# Fitting a minibinder to a Leptospira DUF6968 protein

A lone tryptophan stands among the charged side chains of one helix at this binding site, which also spans other helices, a strand and several loops. The target is a DUF6968 domain-containing protein from Leptospira, possibly just one domain of it.

Target sequence: MKQQYKLGTVIAERELSLKVGRKKQTVLIRIGKPKISNDPKMDWYCPFQISKIGLDTIKAAHGIDSIQALLLAMKMIEAILVHFQKSNPGKLTWLNQEYLGFPLPETLETNLRKERVWRKTFKKKSVSAKRTDKK

The binder has 63 residues, folded into four strands and a helix.

Starting sequence: MLDLDGDVRLRSIYVRDEEALDRAIAELRELREEARRDGDSEVDVLVQRLSGGSYIVYIISYR

The two are predicted to dock like this:
């Protein structure tokens, strides 16, 4: 089924600067209040929007609760901005810094490693040596 | 043309359980390796577990 998100109540905003040559424009990040999904199997979602650079489509991140959804939304924002930087001319900055202030998404390998540990903790009695031992 | 939503893409896939997740990830890894060999765009994949034991997989790419 098609999922269209609405931003709803905006709970957080950030302005970034995009400089392309001598031109400078504002990029606006808006995060909406997390909500329980109408589809109960989807738990919560946190809508967000990156606007004024052609990425105006409202997107959302899901999570078991509102905090998880919100955290993932911020990580997805960072990932999207990094991909935008690679695909387009110009430089995104926040407060004249290249650091944009969003949490970094974990790599696929890290996500899968954590998932494997979680599965072994809850699914099997015998546990092989593990990679999630603290280093 | 700078179709910026078109150049940076976000897709999501709902998978029902861990077996479906493992299959989806294996397929995505093959696609990433083929793309890397061809010098094509990078693909980011994020995995979120949901309360019912299902997952949602986000795929972020560019070019």
């Amino acid at each position: 089924m098609k999922q269209q998100y609405k931003l709803g109540t905006v709970i957080a905003e950030r302005e970034l600067s995009l400089k392309v040559g001598r031109k400078k424009q504002t990029v606006l990040i808006r995060i909406g209040k997390p909500k329980i999904s109408n589809d109960p199997k989807m738990d919560w979602y946190c809508p967000f929007q990156i606007s004024k650079i052609g990425l105006d489509t409202i997107k959302a991140a899901h999570g078991i609760d509102s905090i998880q959804a919100l955290l993932l939304a911020m990580k997805m924002i960072e990932a999207i901005l990094v991909h935008f930087q690679k695909s387009n001319p110009g430089k995104l900055t926040w407060l004249n810094q290249e650091y944009l202030g969003f949490p970094l998404p974990e790599t696929l390998e890290t996500n899968l490693r954590k998932e494997r540990v979680w599965r072994k903790t809850f699914k099997k009695k015998s546990v092989s040596a593990k990679r999630t031992d603290k280093k | 043309m700078l179709d910026l939503d078109g150049d940076v893409r976000l897709r999501s896939i709902y998978v029902r359980d861990e077996e479906a997740l493992d299959r989806a990830i294996a397929e995505l890894r093959e696609l990433r390796e083929e793309a890397r060999r061809d010098g094509d765009s990078e693909v980011d994949v994020l995995v979120q577990r949901l309360s019912g034991g299902s997952y949602i997989v986000y795929i972020i790419s560019y070019r």

All structures and outcomes here are computed from models of the interface, not measured. Each variant is compared with its parent, the best design so far. Mutations are always in the binder, and target residues are identified as such.

## 1. R29E, V47I, Y55L, I60V

Is predicted binding better after these four mutations, or not?

Prediction: It is worse. In the parent, R29 forms a salt bridge with target E109, and Y55 hydrogen-bonds to target E115. Reversing that charge and removing that hydroxyl may both cost something, but the variant cannot be placed reliably, so its contacts are unknown.

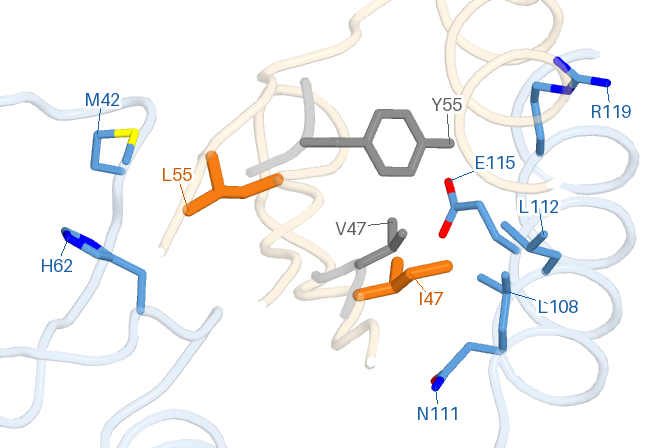
V47I and Y55L near target N111 and E115, with old side chains gray, new ones orange and target residues blue. Dashes in these pictures mark polar contacts in a single prediction; the description keeps to bonds found in a majority of the models.

## 2. Y55N

Is Y55N expected to be harmful or helpful?

Prediction: Very harmful, apparently. On strand 4, Y55 both rests against target E115 and hydrogen-bonds to it. With asparagine, no dependable complex emerges. Asparagine is polar too, so the missing ingredient may be the ring's reach and surface.

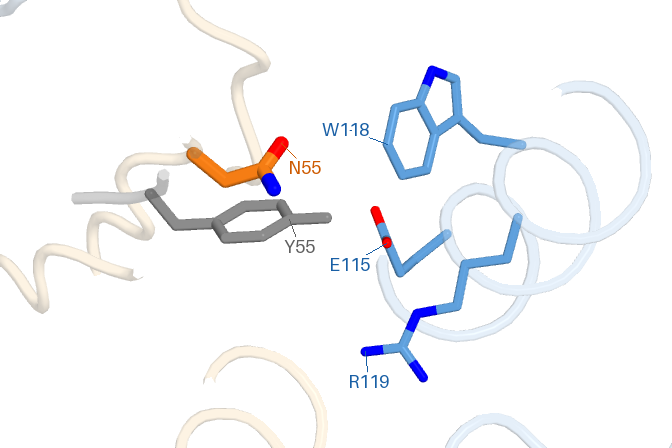
Y55N beside target E115, W118 and R119.

## 3. D22N, I60E

If we swap in D22N and I60E, does the modelled binder hold on any differently?

Prediction: Yes, it loses much of its hold. The parent's helix residue D22 pairs with target R119, while I60 on strand 4 meets target I80 and H83. The new arrangement is uncertain, but losing a salt bridge and pushing charge against a greasy surface could each hurt.

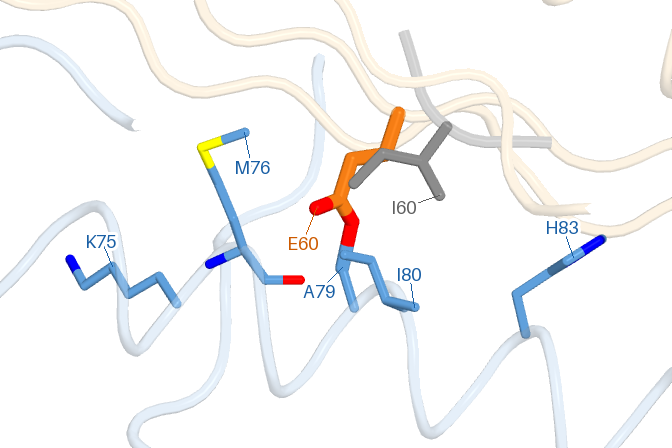
I60E near target M76, I80 and H83.

## 4. L4N, Q48N, L50G, I60V

Relative to the parent, is this variant computed to bind more tightly or more loosely?

Prediction: Far more loosely. On the parent's strand 3, Q48 hydrogen-bonds to target Q68, and L50 lies against target M42, D43 and G63. Asparagine shortens the first side chain and glycine removes the second. No convincing fit remains, though no single mutation can be blamed.

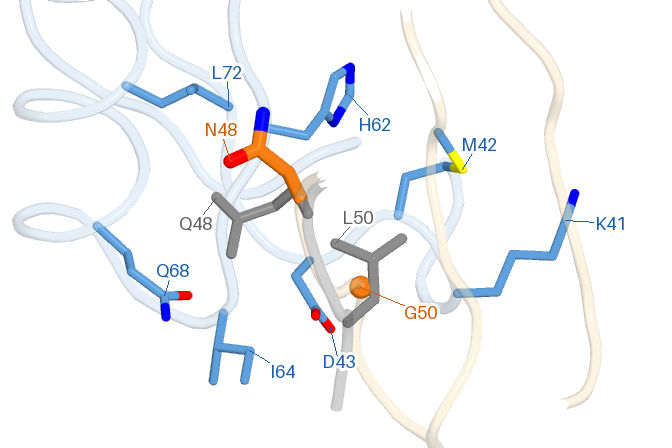
Q48N and L50G, overlaid on the parent's pose, near target M42, D43 and Q68.

## 5. D5V, L10R, L50N, Y62M

Is this variant predicted to bind the target more strongly?

Prediction: No, much more weakly. Target K59 forms a salt bridge with binder D5 and also touches binder L10. The mutations remove that acid and put a positive charge nearby, which may repel the lysine. Packing by L50 and Y62 is also at risk, but the new contacts are unresolved.

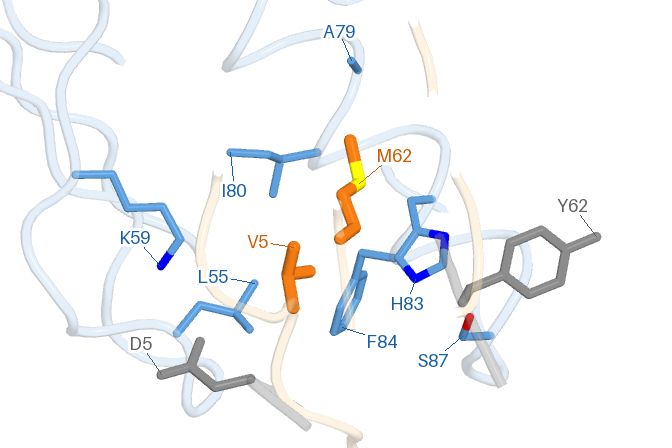
D5V and Y62M with target K59, H83 and S87.

## 6. R29W, L50R

Do you think R29W with L50R leaves the target more firmly bound in the model?

Prediction: No, far less firmly. Tryptophan cannot reproduce R29's salt bridge to target E109. Arginine at binder position 50 might seem a partner for target D43, yet may fit poorly where leucine meets target M42. Without a trustworthy placement, both explanations remain guesses.

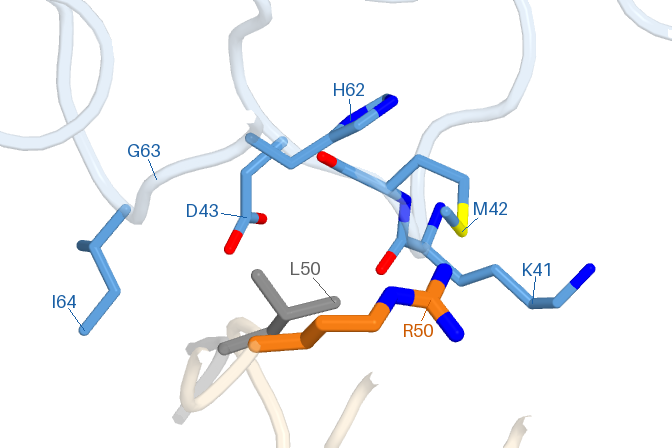
L50R, overlaid on the parent's pose, near target M42, D43 and G63.

## 7. Y14I, R49H, L50A, I56V

Does predicted binding improve after these mutations, or not?

Prediction: It is much worse. Binder Y14, L50 and I56 gather around target M42 from three strands, while R49 contacts target E115 and W118. All four side chains get shorter, plausibly loosening this region, and the variant finds no clear seat.

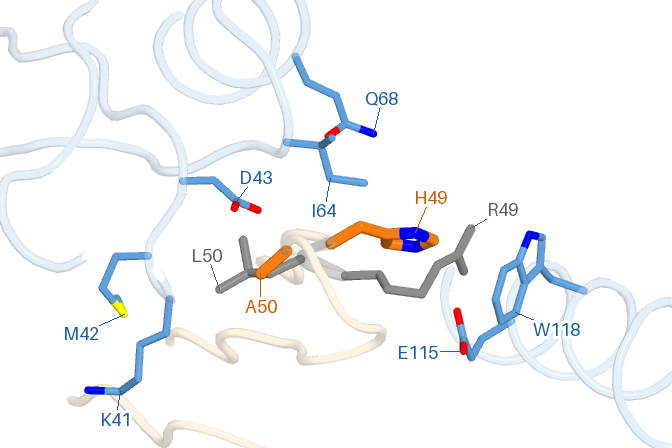
R49H and L50A, overlaid on the parent's pose, near target M42, E115 and W118.

## 8. D40G, L46F

Is D40G with L46F expected to harm or help?

Prediction: It helps, apparently. On strand 3, L46 rests only on target P105, whereas F46 also reaches target L72 and M76. The larger ring seems to fill a hydrophobic hollow. Binder loop position 40 makes no lasting contact either way, although an indirect effect is possible. Both mutations carry forward.

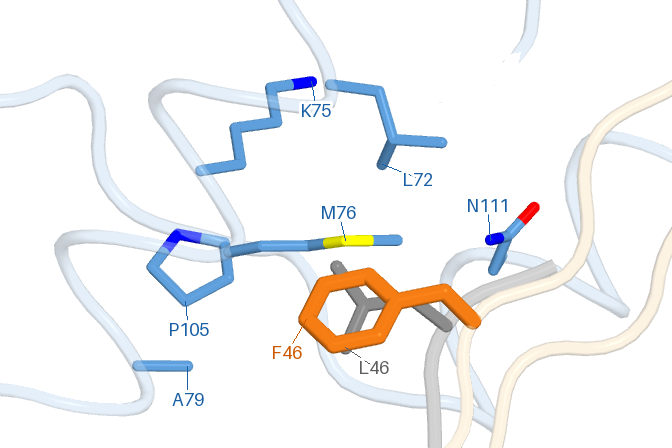
L46F among target L72, M76 and P105.

## 9. Y14V, D44F, V47Y, S51K

If we swap in this variant, does the modelled grip change?

Prediction: Yes, it weakens sharply. The parent's V47 backbone hydrogen-bonds to target N111, and its loop residue S51 bonds to target D43 through both backbone and side chain. Bulkier residues might disrupt these close approaches, while Y14V removes a ring beside target M42. The resulting complex is too uncertain to check.

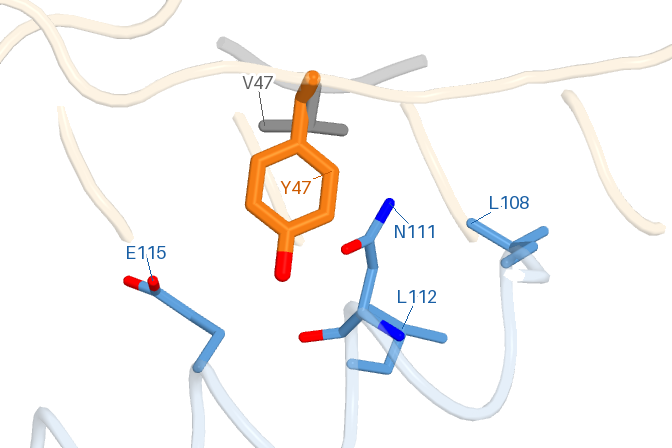
V47Y near target L108, N111 and L112.

## 10. V8L, Y14R, I25V, F46V

Is this variant a tighter or a looser predicted binder than its parent?

Prediction: Much looser. F46V removes the ring lying against target L72, M76 and P105, and Y14R puts a positive charge where tyrosine touches target K41. Either could matter, but the model offers no reliable new contacts.

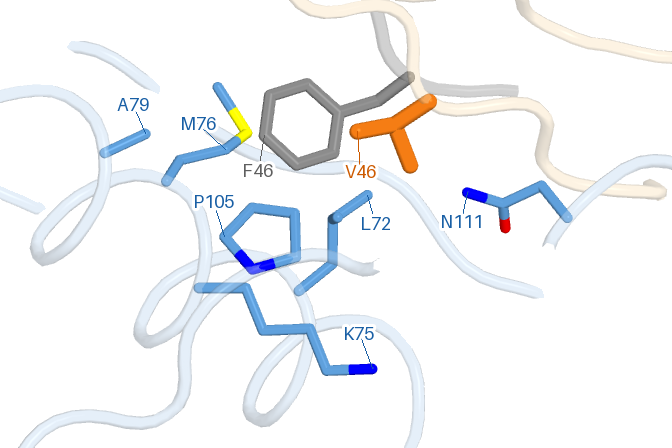
F46V among target L72, M76 and P105.

## 11. L2M

Is the L2M variant predicted to bind more strongly?

Prediction: No, it appears comparable. On strand 1, L2 only grazes target I53, G54 and N88, and methionine makes no persistent contact. This peripheral side chain seems to contribute little, and the parent stays.

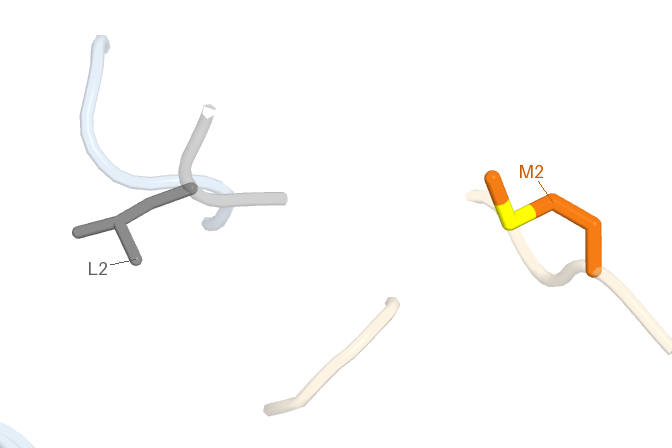
L2M, with the parent overlaid on the new pose and no target residue close enough to draw.

## 12. R49L

Would you expect R49L to leave the target more firmly bound?

Prediction: Yes, more firmly. This strand 3 position gives up its salt bridge to target E115 but gains a backbone hydrogen bond to it. Leucine keeps the contact with target W118 and adds target R119, suggesting that a nonpolar side chain suits the space beside that ring and positive charge. Binder E18 and D22 also gain salt bridges to target R116. R49L carries forward.

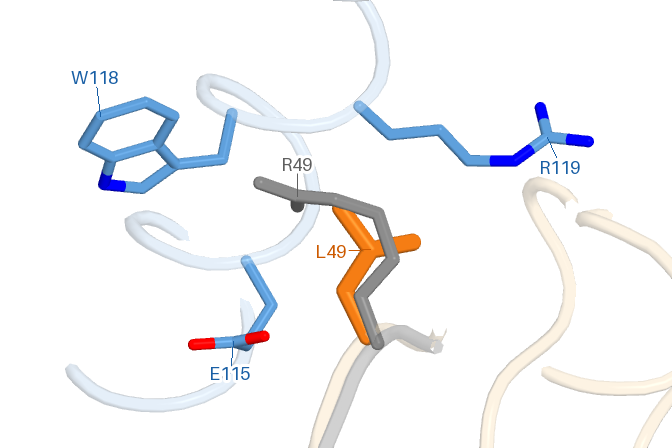
R49L beside target E115, W118 and R119.

## 13. Y55W

Is computed binding better after Y55W, or not?

Prediction: It is worse. Y55 lies against target E115 and R119, whereas tryptophan meets target W118 and F122 instead. Elsewhere, binder R29 loses its salt bridge and binder I56 leaves target M42, so the larger ring may nudge the interface out of alignment.

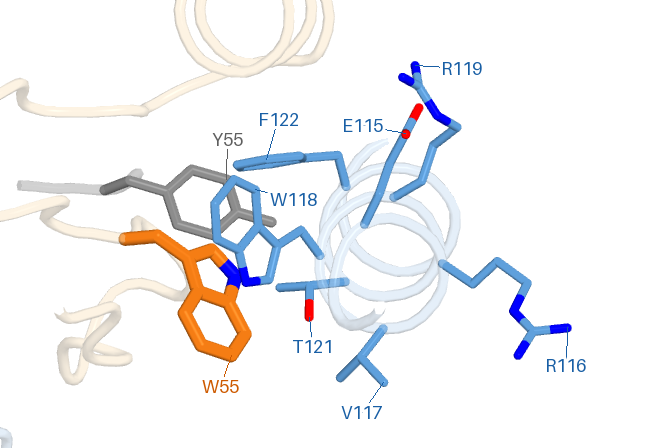
Y55W near target E115, W118, R119 and F122.

## 14. F46A

Is F46A harmful or helpful in the model?

Prediction: Very harmful, apparently. In this parent, F46 touches target L72, K75, M76, A79 and P105, while alanine merely brushes target N111. As a lone mutation, it is the clearest evidence that filling this hollow matters.

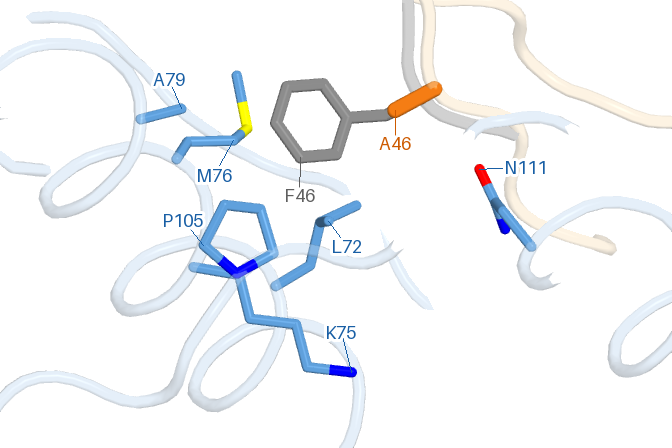
F46A among target L72, K75, M76, A79 and P105.

## 15. R32M, R36E, D44V, F46L

With these mutations swapped in, does the modelled binder hold on differently?

Prediction: Yes, it loses hold. L46 retains target L72 and M76 but gives up K75, A79 and P105. Binder M32 gains packing against target L108, while V44 and E36 stay marginal or out of contact. The smaller footprint at position 46 is a plausible cause, though not isolated.

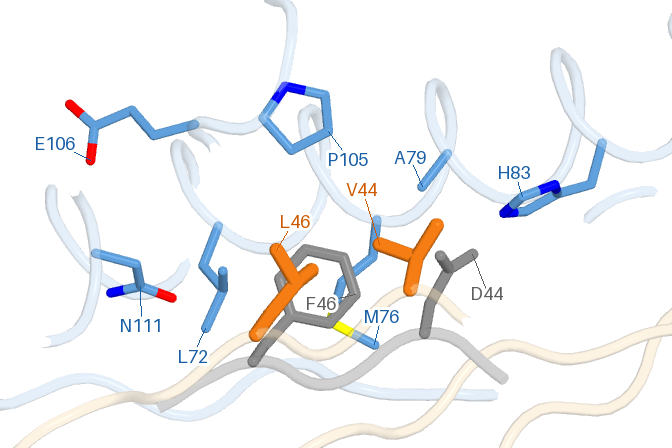
F46L and D44V near target L72, M76 and A79.

## 16. L4E, V8L, A20E, I25V

Against the parent, is this variant's expected binding tighter or looser?

Prediction: Tighter. On strand 2, L8 keeps target I80 and trades target L55 for K59. On strand 1, E4 leaves target G54 and only skims T57, but binder D3 gains a hydrogen bond to target T57 and a salt bridge to K59. In the helix, V25 retains target L112 and E20 has no steady partner. A better-seated first strand may explain the gain, and all four mutations carry forward.

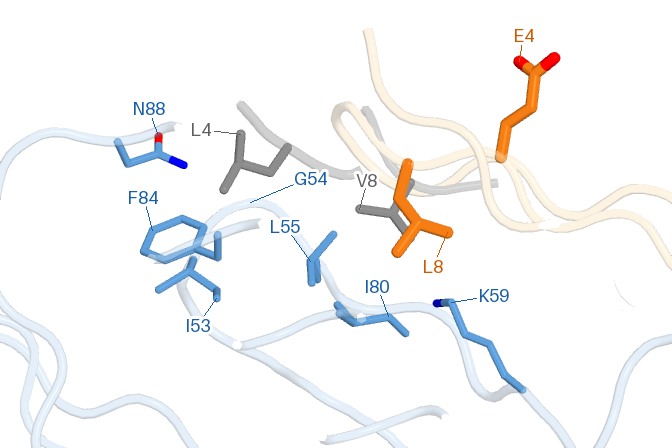
V8L and L4E near target G54, L55, K59 and I80.

## 17. D5L, D17E, F46Q, Y58Q

Is this variant predicted to bind the target more strongly?

Prediction: No, far more weakly. D5's hydrogen bonds to target D56 and T57 and salt bridge to K59 give way to leucine packing against target I53 and F84. Polar Q46 retains only target L72, while Q58 still bonds to the target's backbone but loses L72. E17 remains peripheral. The damage is probably shared between the polar network and the hydrophobic hollow.

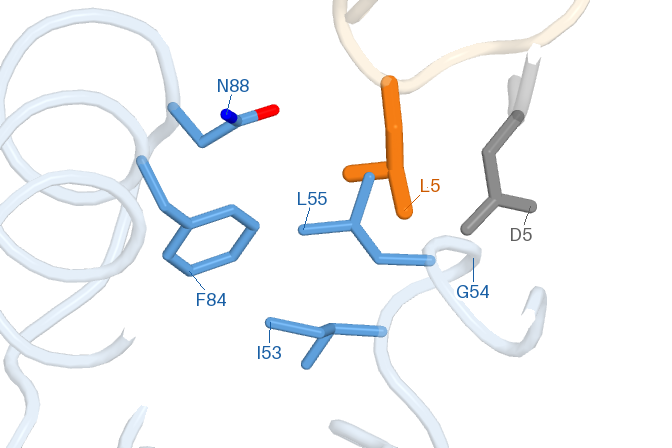
D5L, with the parent overlaid on the new pose, near target I53, L55 and F84.

## What this target wants from a binder

The best design is variant 16, predicted to bind far better than the start. It carries L4E, V8L, A20E, I25V, D40G, L46F and R49L.

Final sequence: MLDEDGDLRLRSIYVRDEEELDRAVAELRELREEARRDGGSEVDVFVQLLSGGSYIVYIISYR

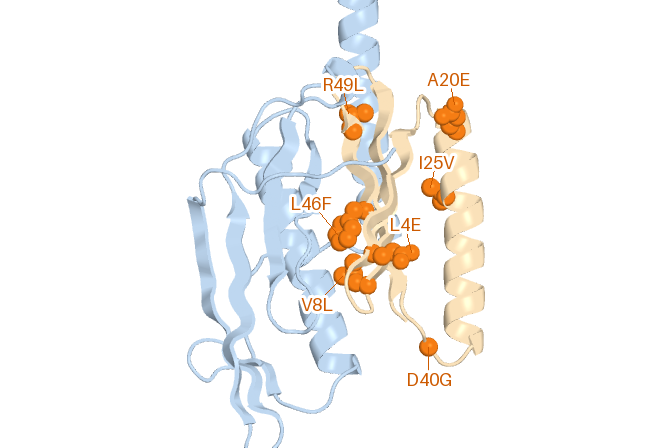
The final complex, with the target pale blue, the binder pale orange and side chains that differ from the start as orange spheres.

The predictions most directly favor phenylalanine at binder position 46, filling the hollow around target L72, M76 and P105; leucine over arginine at 49, beside target W118; and tyrosine at 55, against target E115. Every variant that replaces F46 with something smaller fares worse, as does every replacement of Y55, larger or smaller.

With less certainty, because the mutations come in groups, they favor the nonpolar surfaces of Y14, L50 and I56 around target M42, I60 against target I80, and a small hydrogen-bonding S51 beside target D43. The best model also has binder Q48 and Y58 bonding to the target's backbone, acidic D3 and D5 facing target K59, and acidic E18 and D22 facing target R116.

The predictions discourage shrinking or charging the central packing residues and stripping acids from beside the target's basic side chains. Even so, position 49 suggests that a salt bridge can be worth trading for a better fit.